The starting design is a helical minibinder set against 9181_t:CDS:1, a protein from Glomeromycetes, possibly represented here by a single domain.

Target sequence: MAKDLDLKPIHPGEILKSEFLEPLNMKEEELAKKIQVKKSVIRDLVAEKRSMTVDLAYRLYFYFGVSAEYWLNFQKNYDLETYQELAEREIRSKIQPIERRAEI

Starting design: SPEMDEKIRELLKEYGLNMGFHLVKYTVIYILKNGIKDYEDAVKRVAEKYELDMVKDEEVLKKIVKIVEKVLQ

Predicted complex (target, then binder):
């Protein structure tokens, strides 16, 4: 029910930009230094060209205090929703569901 | 819109909330697209969609609902 709200999924890079970097007036390169990653990692994450990884989620957790799961949940939901149309169109027909009433 | 985004950020600061920009923004969008009348229910539904735990704090939920109301007035 909640997932039928007709709202776009939010990439964790947009979350980082709009909930953290912009309110703190923090540049991407400053954050990259603080969490010891290359600045391209933050740039590509904010540009939504790179996925949130467990390592990056923990670095952000240790720096900002919001859990690693917070970051990874946004990535998970983004991936599921952006892949859903493709999966329904191109994968569903190729997979035969297991037969629940099989004689086992 | 830029005007709505700025208003949301000002209200969040006024209510002492460090987070909630996307919760407010997408709740407002959801309400406007669907003609929703129960704003607290809308906040809870949007928070559930995005798996946002902040609304489990009842005082935070009340603040978010008030901010949504002010953005929409």
């Amino acid at each position: 029910m909640a997932k039928d709200l007709d709202l776009k999924p939010i990439h964790p890079g947009e979350i980082l930009k709009s909930e953290f970097l912009e309110p703190l007036n923090m540049k991407e390169e400053e954050l990259a230094k603080k969490i010891q990653v290359k600045k391209s990692v933050i740039r590509d994450l904010v540009a939504e060209k790179r996925s949130m990884t467990v390592d990056l989620a923990y670095r952000l957790y240790f720096y900002f205090g919001v859990s690693a799961e917070y970051w990874l949940n946004f990535q998970k939901n983004y991936d599921l929703e952006t892949y859903q149309e493709l999966a329904e169109r191109e994968i569903r027909s190729k997979i035969q569901p297991i037969e629940r009433r099989a004689e086992i | 819109s830029p005007e709505m985004d700025e208003k949301i950020r000002e209200l969040l600061k006024e209510y002492g909330l460090n987070m909630g920009f996307h919760l407010v923004k997408y709740t407002v969008i959801y309400i406007l697209k669907n003609g929703i009348k129960d704003y607290e229910d809308a906040v809870k539904r949007v928070a559930e969609k995005y798996e946002l735990d902040m609304v489990k704090d009842e005082e935070v939920l009340k603040k978010i609902v008030k901010i949504v109301e002010k953005v929409l007035q």

The binder's first helix reaches target S18 and E22, while the following loop and the start of its second helix sit against target E19. The second and third helices line the target's extended N-terminal segment, including the hydrophobic L5, L7 and I10, and the loop beyond meets target N73, F74 and N77. All the structures here are computed, and every shift in binding is a prediction rather than a measurement.

## Round 1: M19L

Binder M19 lies in a loop, against target F20, V66 and Y70. Replacing it with leucine is predicted to be harmless but brings no gain, so methionine stays. Leucine keeps F20 and V66 while losing Y70, which suggests that a shorter hydrophobic side chain covers enough of this patch.

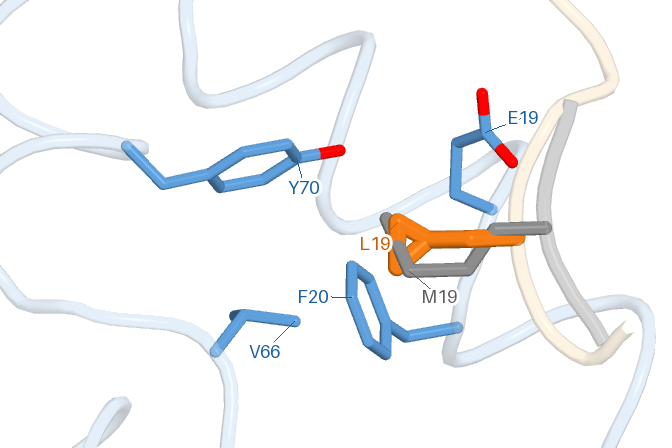
M19L near target F20, V66 and Y70, with the old side chain gray, the new one orange and target residues blue. In every panel, a dashed line is a polar contact in that particular model; the text follows the consensus of the predictions, so the two can differ.

## Round 2: K49R

On the binder's third helix, K49 touches target A2, L5 and L7 and forms a salt bridge with E81. With arginine, predicted affinity is higher, and this becomes the best design so far. R49 keeps the salt bridge, rests against target D4 and L5, and hydrogen bonds to the backbone of D4 and L7. Its guanidinium group offers more donors than lysine's amine, probably helping to pin the target's loop.

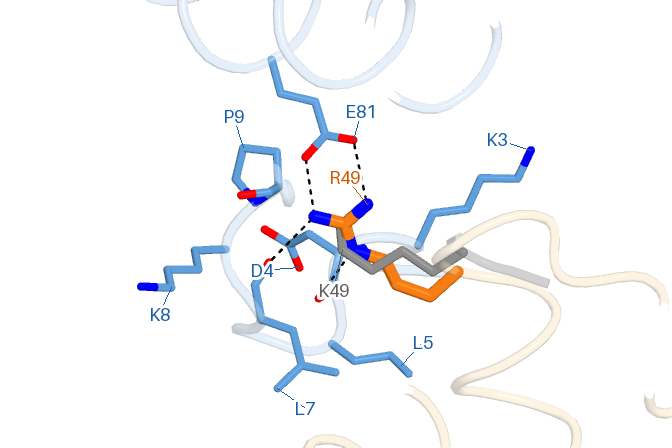
K49R with target D4, L5, L7 and E81.

## Round 3: I29V

Binder I29, on the second helix, only grazes target L7. Trimming it to valine leaves predicted affinity about the same, and the change is not kept. Valine makes the same glancing contact, so the missing methyl group seems to matter little.

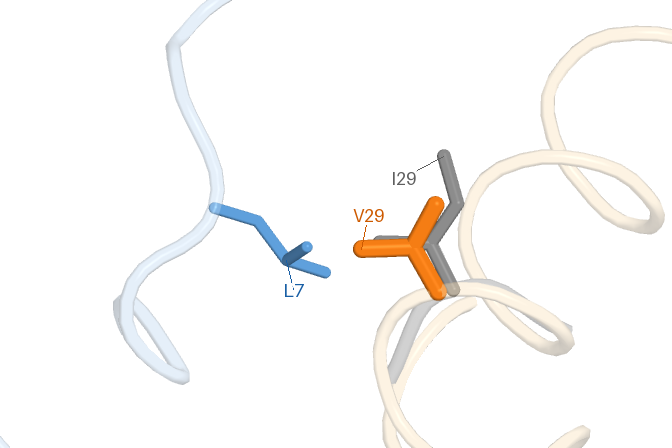
I29V beside target L7.

## Round 4: R45Y

In the best design so far, third-helix R45 brushes target M1 and L5. Tyrosine here is predicted to be harmful and is dropped. The ring settles on target L7, while binder Y30 and R49 lose L5, and R49 loses its bond to the target's D4 backbone. An aromatic group may displace a segment that was already well seated.

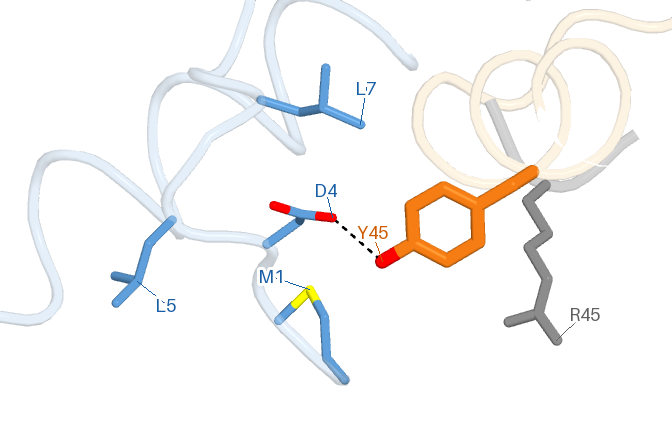
R45Y with target M1, D4, L5 and L7.

## Round 5: K33V

Binder K33, on the second helix, now has only a light contact with target D6. Predicted affinity falls with valine, so lysine remains. V33 makes no lasting contact, and binder R49 lets go of target D4. A long, positive side chain may help position this acidic stretch even without a firm salt bridge.

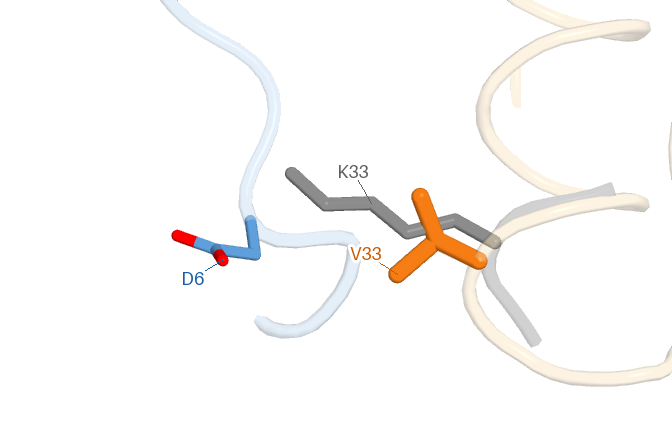
K33V near target D6.

## Round 6: V46W

Binder V46 sits against target L7 from the third helix. The change to tryptophan is predicted to be very harmful and is discarded. W46 still touches L7, but binder R49 loses target D4 and L5, and new contacts appear around target N73 and N77. The bulky indole probably forces the interface to shift.

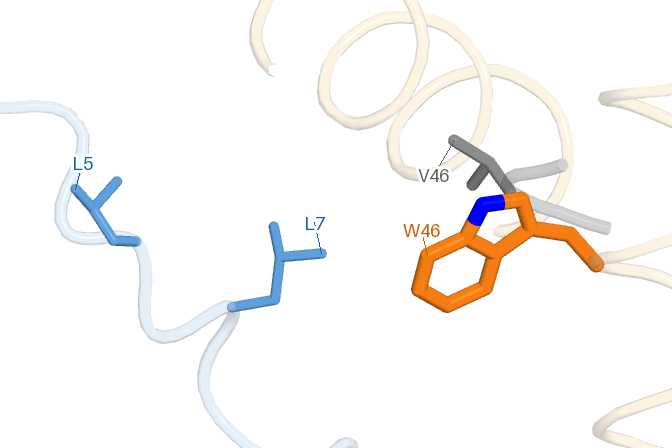
V46W with target L5 and L7.

## Round 7: R49T

Binder R49 links the target's D4 and L7 backbone to E81. Threonine gives much lower predicted affinity, and arginine stays. T49 merely skims target L5, L7 and N77. Short and uncharged, it apparently cannot replace either the backbone bonds or the salt bridge.

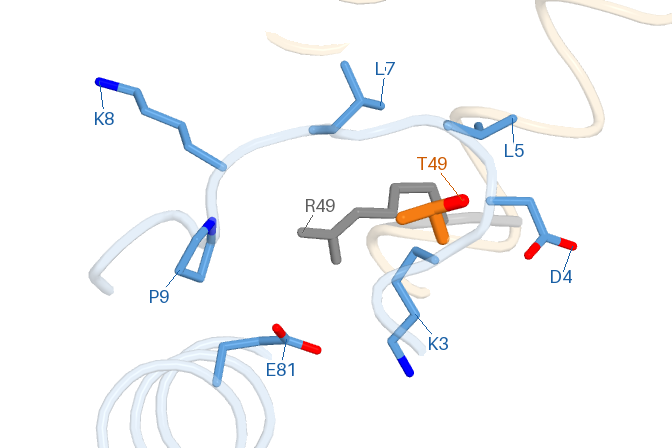
R49T with target D4, L5, L7 and E81.

## Round 8: K33Y

Binder K33, lightly touching target D6, becomes tyrosine. This is predicted to be harmful and is not carried forward. Like valine, tyrosine finds no stable partner, and binder R49 again loses target D4. Since both a small and a large replacement do this, the missing charge or flexibility is a likelier cause than size.

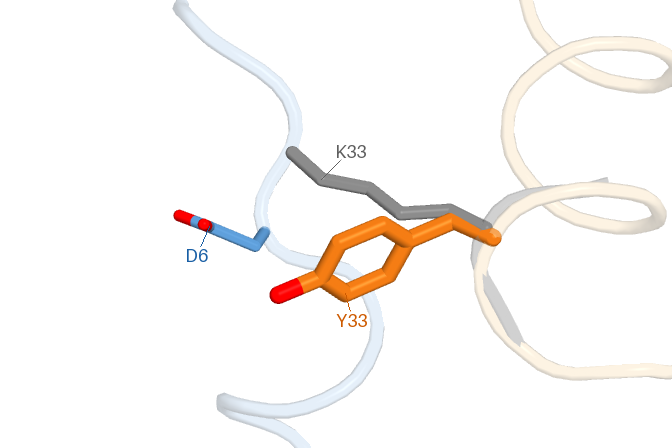
K33Y near target D6.

## Round 9: R49Y

Tyrosine takes the place of binder R49, the partner of target D4, L5, L7 and E81. Predicted affinity drops sharply, so the change is set aside. Y49 contacts target A2, L7 and K8, and its backbone bonds to N77, but arginine's polar links are gone. Farther away, binder F21 loses its backbone bond to target E19. The new packing seems a poor substitute.

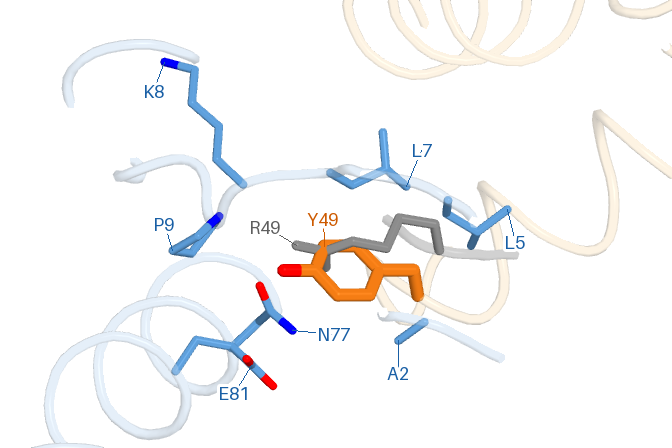
Target A2, L7, K8, N77 and E81 around R49Y.

## Round 10: Y26L

From the second helix, binder Y26 covers target L7 and I10. Leucine is predicted to be harmful and is not adopted. It reaches I10 but not L7, and binder R49 loses target D4. The smaller side chain probably cannot span both hydrophobic residues.

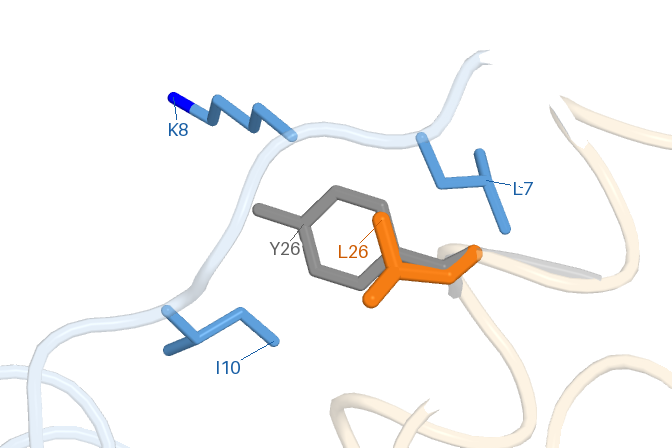
Y26L with target L7, K8 and I10.

## Round 11: Y26W

The same binder tyrosine, lying across target L7 and I10, is enlarged to tryptophan. Predicted affinity is lower, and Y26 remains. W26 keeps L7 but misses I10, the reverse of leucine, and binder R49 also releases target D4. Tyrosine's shape, more than hydrophobic bulk, appears to be what fits.

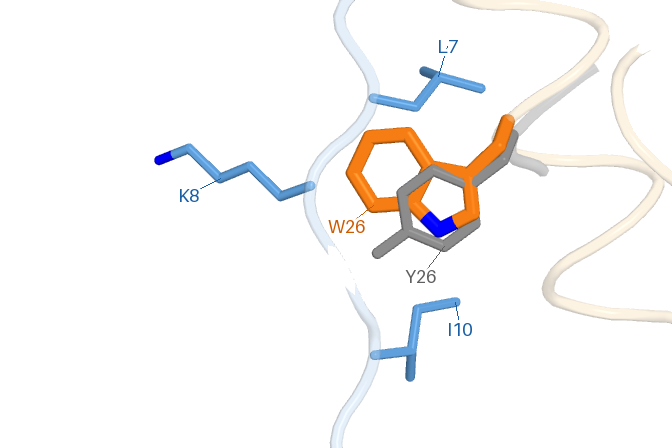
Y26W with target L7, K8 and I10.

## Round 12: R9L

On the first helix, binder R9 hydrogen bonds to the backbone of target S18 and pairs with target E22. Leucine is predicted to be harmless, though without benefit, and is not kept. It gives up both polar interactions for faint contacts with target S18 and P23. Arginine may gain little overall here, since burying charged groups costs them their water.

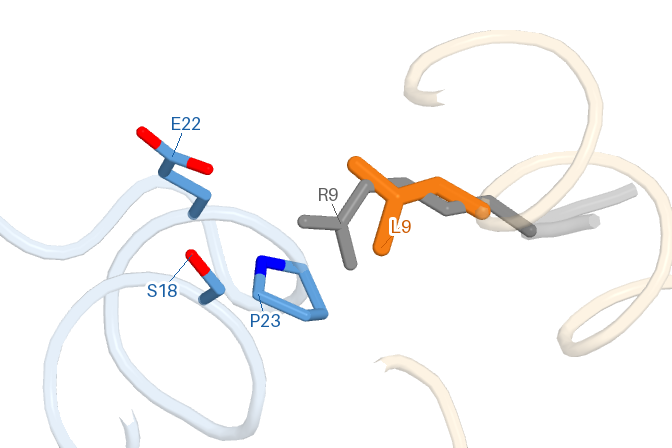
R9L with target S18, E22 and P23.

## Round 13: R9Q

Glutamine now replaces binder R9, with its links to target S18 and E22. The change is predicted to be helpful and joins K49R in the best design so far. Q9 retains the bond to the S18 backbone without the salt bridge. Taken with leucine, this suggests that the hydrogen bond is useful and is more cheaply supplied by a neutral donor.

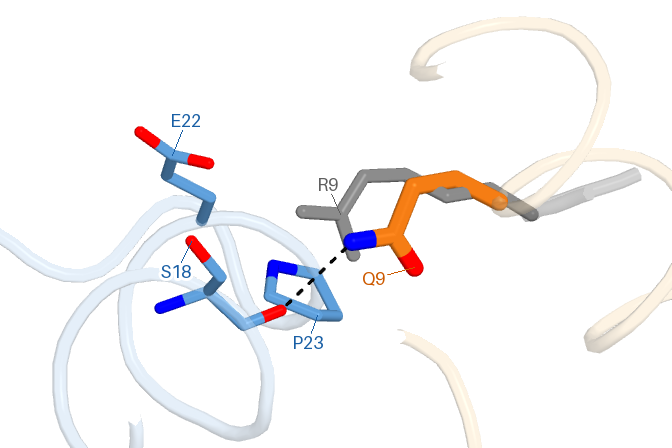
R9Q with target S18, E22 and P23.

## Round 14: H22T

Near the start of the second helix, binder H22 contacts target I10, E14, I15, S18 and E19, hydrogen bonding to both glutamates. Predicted affinity rises with threonine, which is carried forward. T22 keeps only I15 and the side-chain and backbone bonds to E19. However, binder Y26 now bonds to target E14 and touches K8, and binder Y30 gains target L7. Removing the imidazole may let these tyrosines settle more closely.

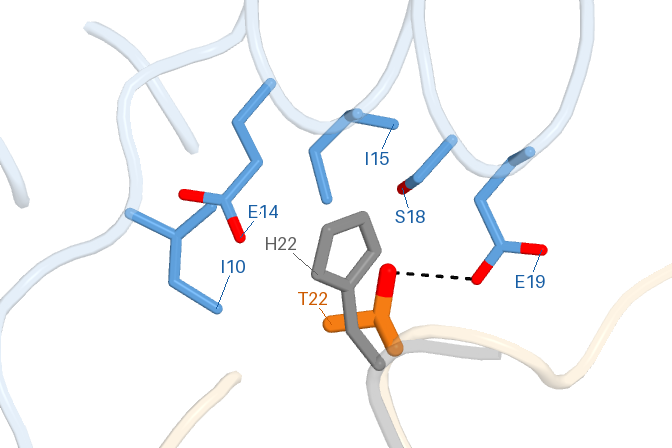
H22T with target I10, E14, I15, S18 and E19.

## Round 15: R45K

Binder R45 by now just skims target L5. Lysine makes essentially no difference to predicted affinity, so arginine stays. K45 has the same marginal contact, suggesting that the guanidinium group does no special work here.

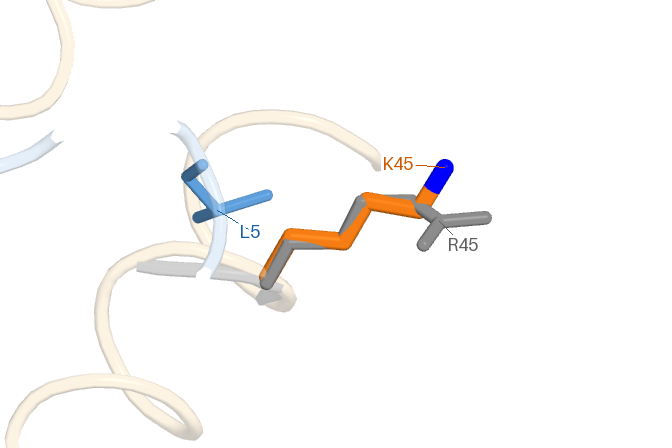
R45K beside target L5.

## Round 16: R49F

Binder R49, still bonded to target D4, L7 and E81, changes to phenylalanine. This is predicted to be strongly harmful and is left behind. F49 lies against target L5 and L7 but has no polar group, and binder K33 loses the bond it now makes to the target's D6 backbone. As with threonine and tyrosine, the loss of arginine's polar network is the likely cause.

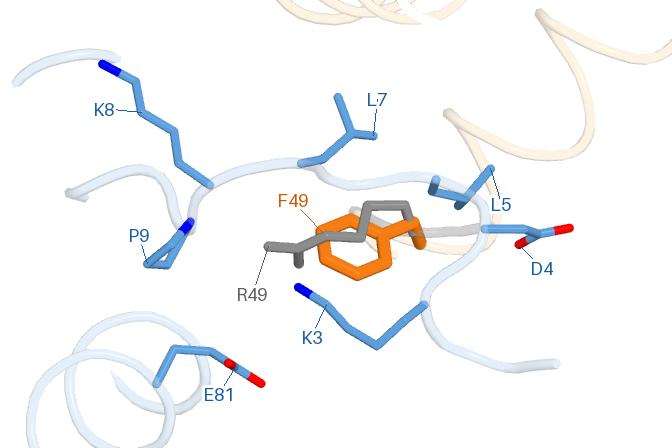
R49F with target D4, L5, L7 and E81.

## Round 17: Y50V

On the third helix, binder Y50 rests on target L7 and I10 and hydrogen bonds to the backbone of K8. With valine, predicted affinity is far lower, and tyrosine is retained. The complex cannot be modelled reliably, so there are no new contacts to interpret. Losing the ring and hydroxyl together plausibly removes an anchor, though their separate roles remain unknown.

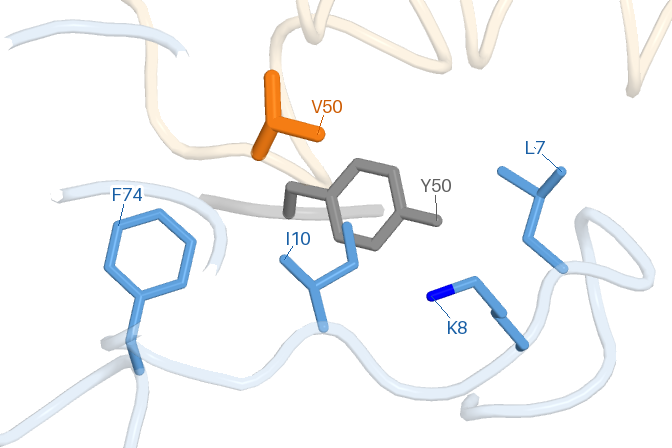
Y50V with target L7, K8, I10 and F74.

## Round 18: R45L

Binder R45, at the fringe of target L5, becomes leucine. The swap is predicted to be harmless but no improvement, and is not kept. L45 touches L5 just as lightly. Charge therefore seems unnecessary here, and tyrosine's earlier penalty more likely reflects its ring.

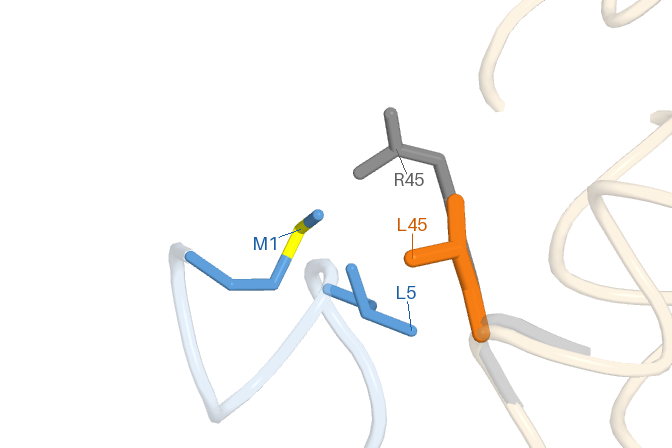
R45L near target M1 and L5.

## Round 19: I29E

Glutamate replaces binder I29, which lightly touches target L7. Predicted affinity goes down, so isoleucine stays. E29 makes no persistent contact, binder Y26 loses target L7, and binder R49 loses target D4. Valine was tolerated, so the trouble is probably a negative charge near the target's hydrophobic L7 and acidic D6.

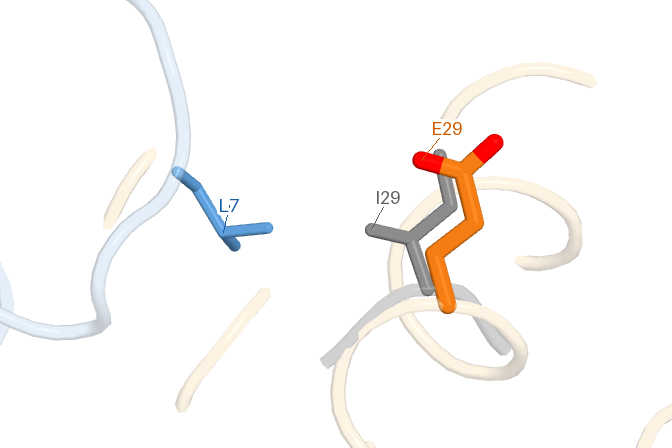
I29E beside target L7.

## What this target wants

The best design overall is R9Q+H22T+K49R, with much higher predicted affinity than the start and a confidently modelled interface.

Final design: SPEMDEKIQELLKEYGLNMGFTLVKYTVIYILKNGIKDYEDAVKRVAERYELDMVKDEEVLKKIVKIVEKVLQ

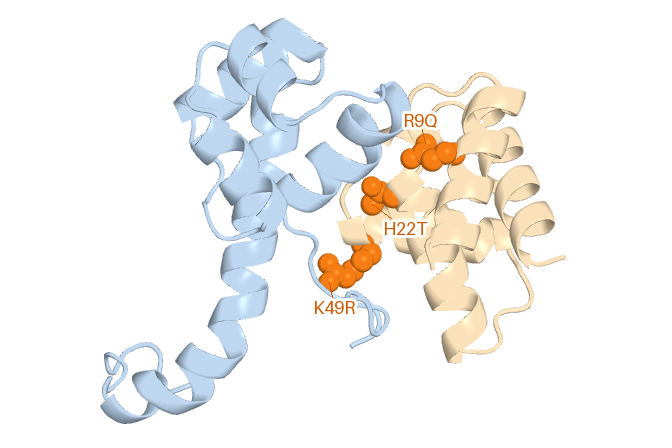
The final complex, with the target pale blue, the binder pale orange and side chains that differ from the start as orange spheres.

The predictions favor a binder that holds the target's N-terminal segment through both packing and backbone hydrogen bonds. Arginine at binder position 49 ties the target's D4 and L7 backbone to E81. Tyrosines at binder positions 26 and 50 cover target L7 and I10 while adding hydrogen bonds, with a small hydrophobic residue at 46 and lysine at 33 in support.

Along the target helix bearing S18 and E19, the predictions favor modest, neutral polar side chains: glutamine at binder position 9 and threonine at 22, with the backbone of binder residues 20 to 22 bonded to target E19. Binder position 19 accepts methionine or leucine, 29 isoleucine or valine, and 45 arginine, lysine or leucine.

They disfavor large rings at binder positions 45 and 46, a negative charge at 29, and every replacement tried for Y26, K33, R49 and Y50. Many of these changes also break the bond between binder R49 and target D4, so each new side chain is best judged by what happens to its neighbors as well as by what it touches.